A helical minibinder against a jacalin-type lectin domain

Target, a jacalin-type lectin domain-containing protein from Aspergillaceae: MPQVEDGPYGGFGGSYYNAENGQRKIKRIDAWGRSWDGYDVVNGLQFTWDDGYQGPLVGHKNPNIYRPFEFDRDEIITSMTIRAGDNVGYVDGIEFDTNQNRHYEVGGKGGKANVLRGRLLGNGEWTRAEGRDPIHGAGEVLDNIKVFFNT

Starting binder, 94 residues: VRTDEERRARAAALINEVGRVLVRAFRRLLRRVRRDGGRNAERAAAIEAYLIRGFARKNALDERLHREGEITDQEIRWLKRFLPQLRRLARELQ

The site combined target loops and strands. On binder helix 1, Asn16 and Arg20 rested against target Ile135, while Phe26 met target Phe12, Asn87 and Val88. On helix 2, Ile52 and Phe55 also covered target Phe12. Binder Lys58, Asn59 and Asp62 hydrogen-bonded to the target backbone at Gly14, Phe12 and Tyr16, respectively, and binder Glu63 and His66 lay against that tyrosine.

All structures and binding outcomes here were predicted computationally, and none was measured.

The first candidate changed binder arginine 20 to tryptophan and phenylalanine 55 to isoleucine, and ranked far worse than the start. Arg20 had touched target Ile135 and Ala138 and bonded to the His136 backbone, while Phe55 had met target Phe12. No reliable complex emerged, so neither replacement could be singled out.

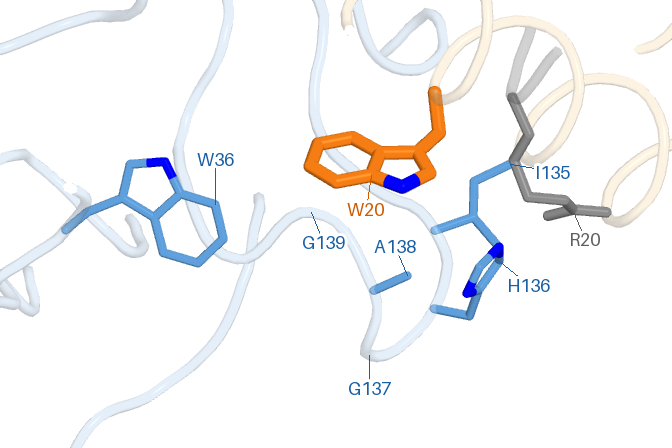
Arginine 20 to tryptophan, with the old side chain gray, the new one orange, and target residues including Ile135, His136 and Ala138 blue. Each close-up shows one of several predicted models, with close polar atoms joined by dashes; only those that persist from model to model count as bonds in the text.

With isoleucine 52 to glutamate and aspartate 62 to methionine, predicted affinity decreased sharply. The binder could not be placed with confidence. A charge beside the nonpolar target Phe12 may have been costly, as may the loss of the carboxylate that had bonded to target Ser15 and the Tyr16 backbone.

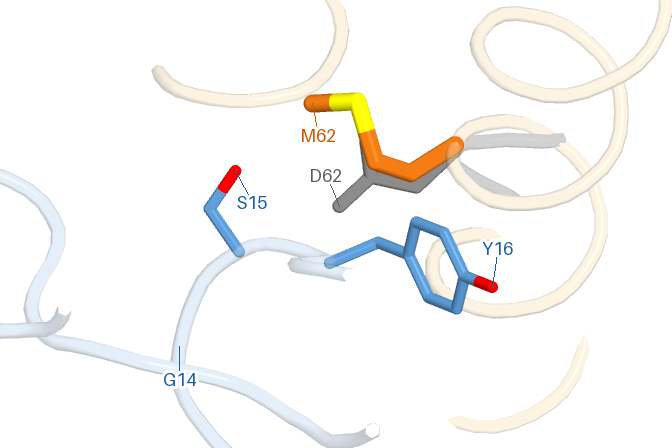
Aspartate 62 to methionine, laid onto the earlier pose beside target Gly14, Ser15 and Tyr16.

Lysine 58 to glutamate together with glutamate 63 to aspartate was strongly disfavored by the calculation, and the pose became uncertain. Glutamate could not donate lysine's hydrogen bond to the target Gly14 backbone, and the shorter aspartate may have reached target Tyr16 less well. The starting design remained the running best.

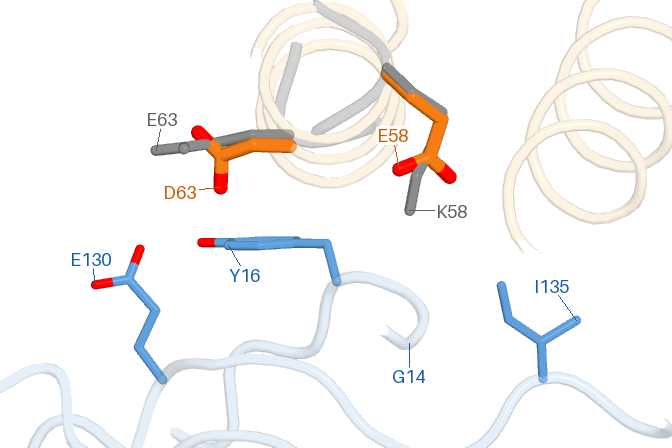
Glutamate 63 to aspartate and lysine 58 to glutamate, laid onto the earlier pose near target Gly14, Tyr16 and Glu130.

Glutamate 63 to arginine made the modelled interaction stronger. Both side chains lay against target Tyr16, but glutamate had sat near the like charge of target Glu130, whereas arginine formed a salt bridge with it. Binder Arg67 also gained a salt bridge to target Glu20. Turning repulsion into attraction apparently outweighed the proximity of the positive target Arg128. This candidate became the running best.

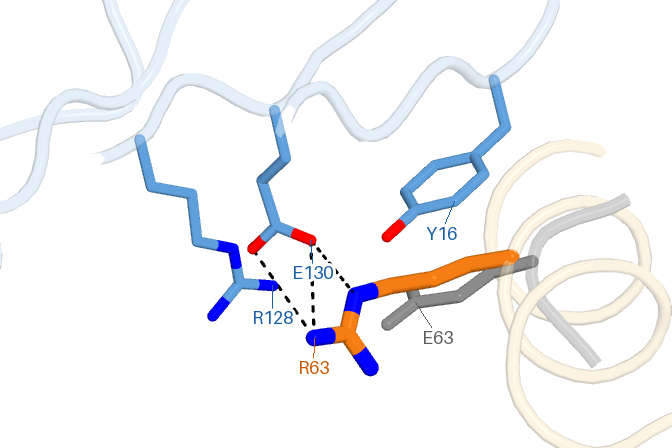
Glutamate 63 to arginine, with target Tyr16, Arg128 and Glu130.

For phenylalanine 55 to leucine with aspartate 62 to histidine, the predicted effect was strongly negative. There was no dependable pose to inspect. The pair removed both an aromatic partner for target Phe12 and the carboxylate that bonded to the target Tyr16 backbone, and either loss could have mattered.

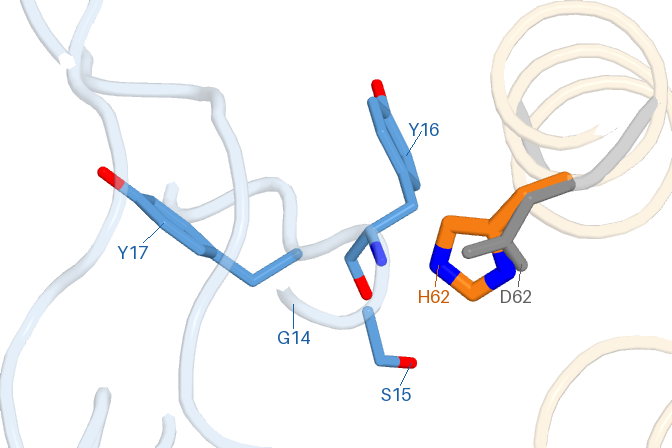
Aspartate 62 to histidine, superimposed on the earlier pose beside target Gly14 through Tyr17.

A candidate carrying histidine 66 to glutamine and arginine 67 to asparagine ranked far below the running best. Both original residues had leaned on target Tyr16, and Arg67 had also touched target Asn18 and paired with Glu20. Losing that packing and charge was a plausible cause, though the new complex was too uncertain to confirm it.

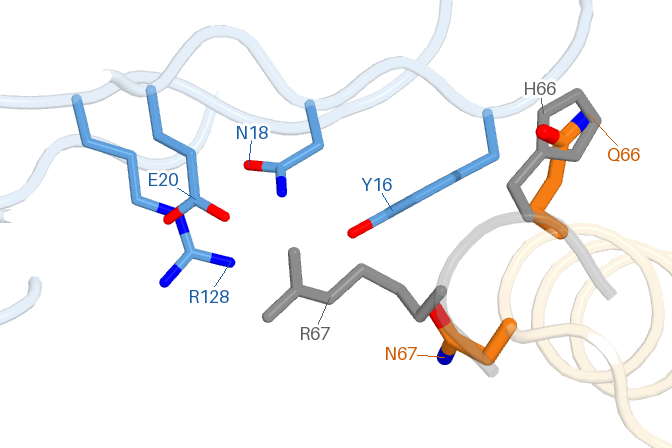
Histidine 66 to glutamine and arginine 67 to asparagine, with target Tyr16, Asn18, Glu20 and Arg128.

Arginine 20 to leucine left predicted affinity about unchanged. Leucine gave up the hydrogen bond to the target His136 backbone, kept contact with Ile135, and touched Ala138 in place of Gly137. Nonpolar contact therefore seemed sufficient at this loop. The running best stayed as it was.

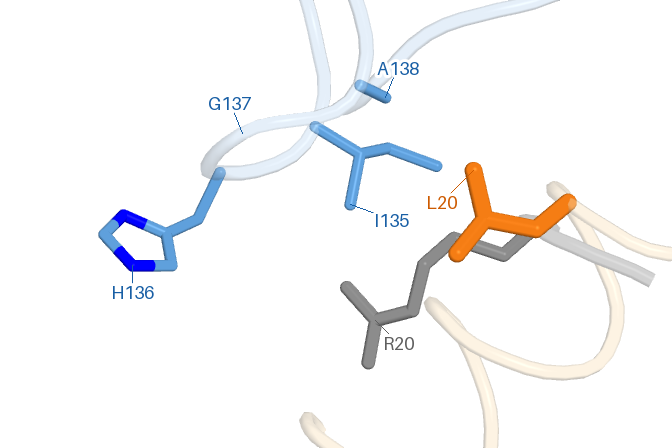
Arginine 20 to leucine, beside target Ile135 through Ala138.

The modelled interaction became much weaker with phenylalanine 55 to valine and lysine 58 to asparagine. Valine still touched target Phe12, but asparagine, probably too short, lost the bond to the Gly14 backbone. New polar contacts from binder Asn59 and Asp62 to target Arg132 evidently did not compensate. The effects of the two replacements could not be separated.

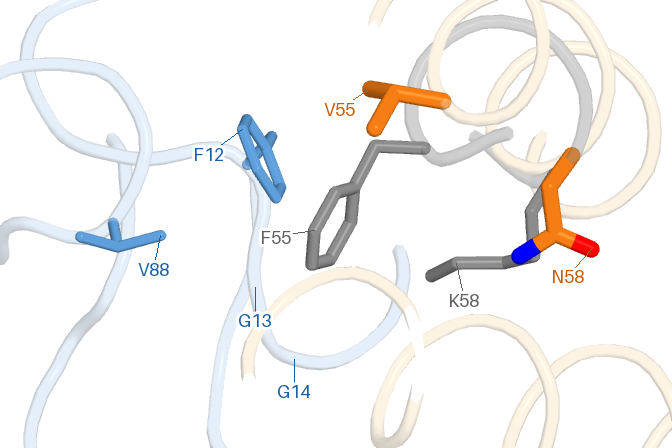
Phenylalanine 55 to valine and lysine 58 to asparagine, with target Phe12, Gly13, Gly14 and Val88.

Aspartate 62 to serine, made alone, greatly decreased predicted affinity and left no trustworthy pose. Aspartate had touched target Tyr16 and bonded to its backbone. A carboxylate is a good acceptor for a backbone amide, and the shorter, neutral serine presumably could not stand in for it. This agreed with the earlier candidates carrying methionine or histidine here.

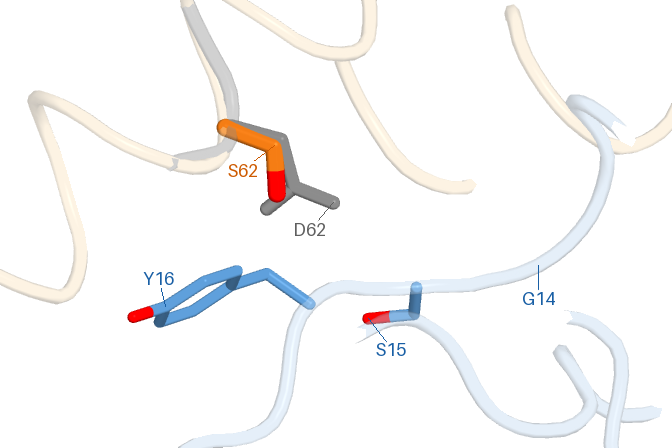
Aspartate 62 to serine, laid onto the earlier pose next to target Gly14, Ser15 and Tyr16.

Arginine 20 to leucine combined with lysine 58 to arginine was favored by the calculation, and both were carried forward. Leu20 rested on target Ile135, and Arg58 kept the bond to the target Gly14 backbone. Since leucine alone had been neutral, Arg58 probably supplied the gain, by itself or in combination. Its guanidinium group may have offered better bonding geometry, although it found no new partner.

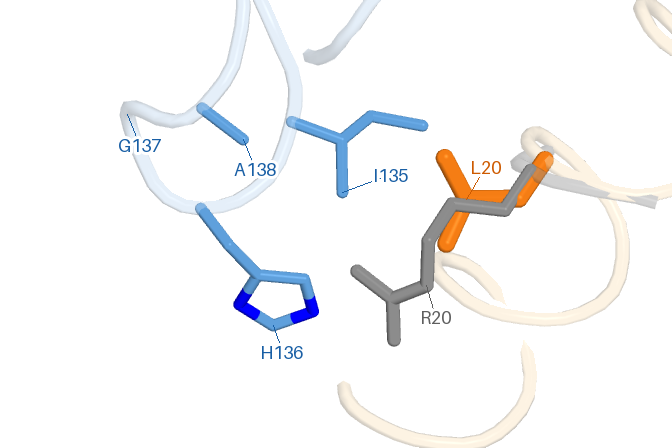
Arginine 20 to leucine, with target Ile135, His136, Gly137 and Ala138.

Leucine 30 to glutamate ranked worse and was not kept. Either side chain only grazed target Val88, so the contacts did not explain the decline.

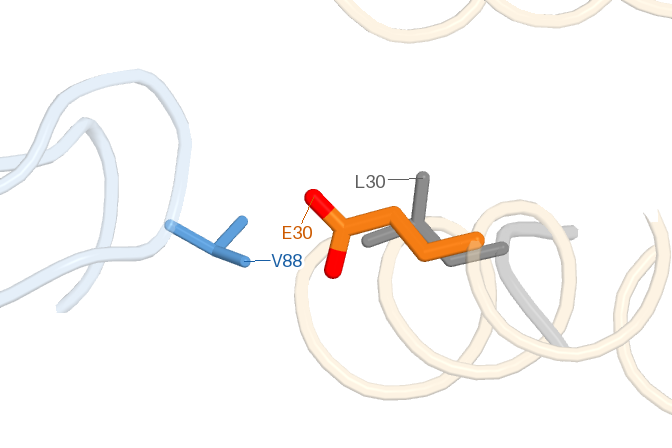
Leucine 30 to glutamate, near target Val88.

With alanine 12 to leucine and phenylalanine 82 to methionine, predicted affinity increased, and the pair entered the running best. Neither position held a lasting target contact before or after. Elsewhere, binder Val23 came against target Val88, and binder Arg67 gained a hydrogen bond to target Tyr16. A shift in helix packing was a possible cause, but neither replacement could be credited alone.

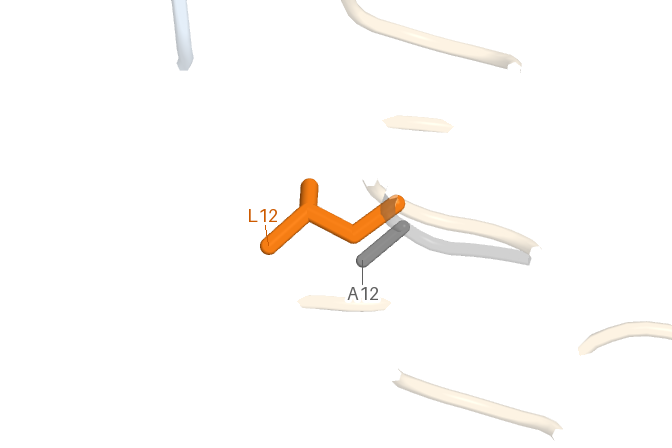
Alanine 12 to leucine, with no target residue close enough to draw.

Alanine 13 to arginine plus leucine 30 to glutamate ranked about level with the running best and was not retained. Position 13 made no stable target contact, and Glu30 only brushed target Asn87 and Val88. Binder Arg27 gained contact with that valine, without evident benefit.

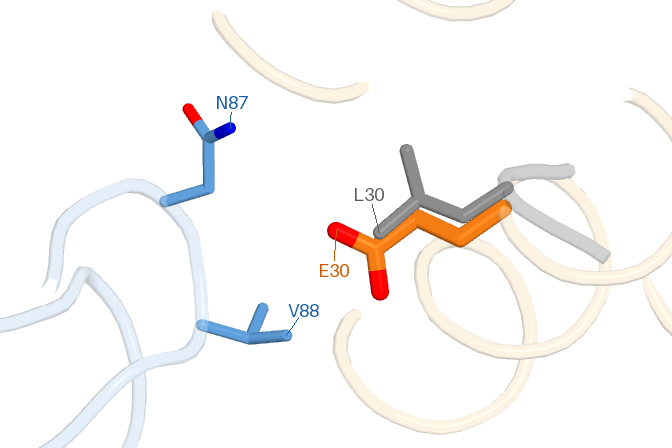
Leucine 30 to glutamate, with target Asn87 and Val88.

Changing leucine 20 to arginine and arginine 63 to aspartate had a large negative predicted effect. Position 20 still touched target Ile135 and Ala138. Position 63 lost target Tyr16 and Glu130 and paired instead with target Arg132, as did binder Asp62. Binder Arg58 now sat near that same positive charge, and Val23 lost target Val88. Because arginine and leucine had earlier been interchangeable at position 20, the charge reversal at 63 was the likelier cause.

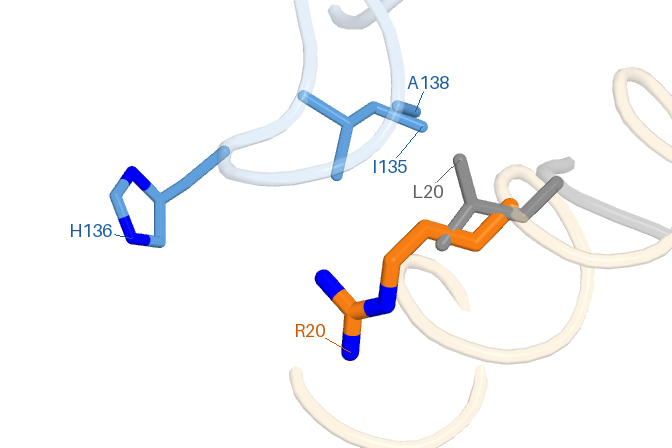
Leucine 20 to arginine, with target Ile135, His136 and Ala138.

The calculation was essentially indifferent to aspartate 4 to glutamate with arginine 34 to lysine. Both replacements preserved charge at positions with no persistent target contact, and neither was kept.

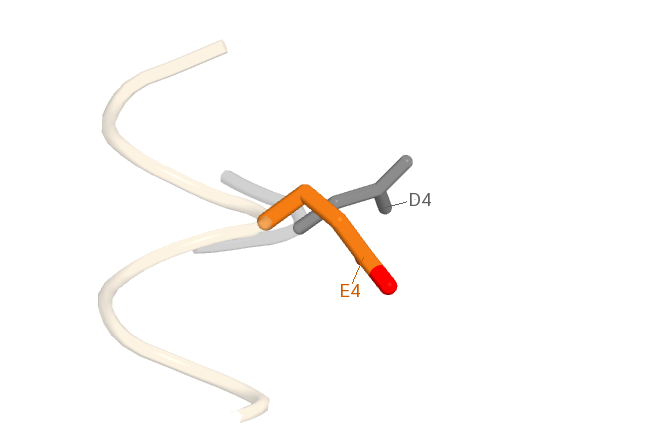
Aspartate 4 to glutamate, with no target residue within drawing range.

Aspartate 4 to glutamate on its own also ranked about the same and was set aside. The residue remained off the interface. Binder Arg67 lost its hydrogen bond to target Tyr16, suggesting that this bond contributed little.

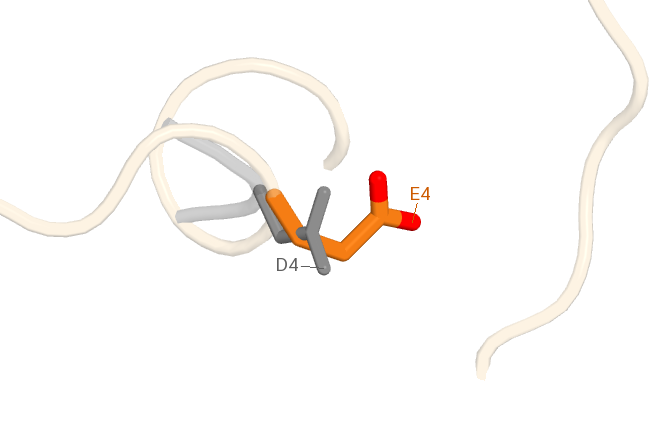
Aspartate 4 to glutamate, too far from the target for any of its residues to appear.

Leucine 30 to glutamate, now made alone on the design carrying Leu12 and Met82, left the modelled interaction about as strong and was not adopted. Glu30 skimmed target Asn87 and Val88, while binder Val23 lost its contact with Val88 and binder Arg67 its bond to target Tyr16. The earlier penalty for this replacement may have depended on the surrounding sequence.

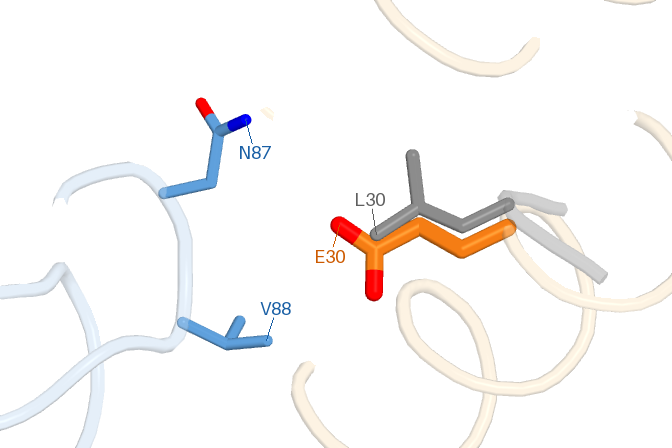
Leucine 30 to glutamate, beside target Asn87 and Val88.

Aspartate 36 to glutamate had no appreciable predicted effect, so the running best stood. Neither acid engaged the target steadily, and the bond from binder Arg67 to target Tyr16 again disappeared without apparent cost.

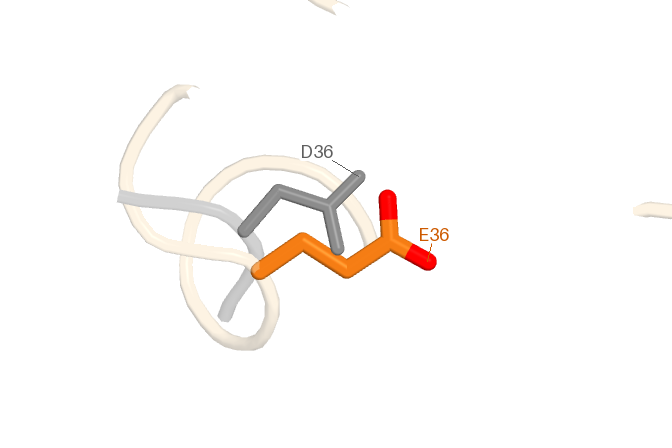
Aspartate 36 to glutamate, with no target residue near enough to show.

The best design overall ranked far better than the start and had a confidently predicted interface. It carried alanine 12 to leucine, arginine 20 to leucine, lysine 58 to arginine, glutamate 63 to arginine and phenylalanine 82 to methionine.

Final binder: VRTDEERRARALALINEVGLVLVRAFRRLLRRVRRDGGRNAERAAAIEAYLIRGFARRNALDRRLHREGEITDQEIRWLKRMLPQLRRLARELQ

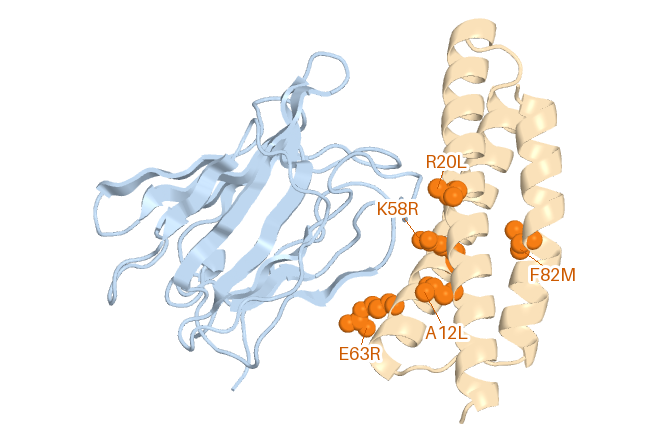
The whole final complex, with the target pale blue, the binder pale orange and the side chains that differ from the start as orange spheres.

Taken together, the predictions favored a binder whose second helix hydrogen-bonded to the target backbone from Phe12 to Tyr16 and complemented the nearby charges. The clearest preferences were aspartate at binder position 62, for the target Tyr16 backbone, and arginine at 63, opposite target Glu130. Position 58 appeared to need a long hydrogen-bond donor for target Gly14, preferably arginine. Binder Asn59 added another backbone bond but was never varied. Keeping Phe55 against target Phe12, and His66 and Arg67 against target Tyr16, was also favored, though only paired replacements supported this.

On helix 1, either leucine or arginine at position 20 suited target Ile135, while binder Val23 and Phe26 covered target Val88. Binder Leu12 and Met82 were favored as a pair, apparently indirectly, and conservative replacements at positions 4, 34 and 36 offered nothing. The predictions argued against giving up Asp62 or placing an acid at 63 and, less certainly, against a short or acidic residue at 58 or a smaller aliphatic one at 55.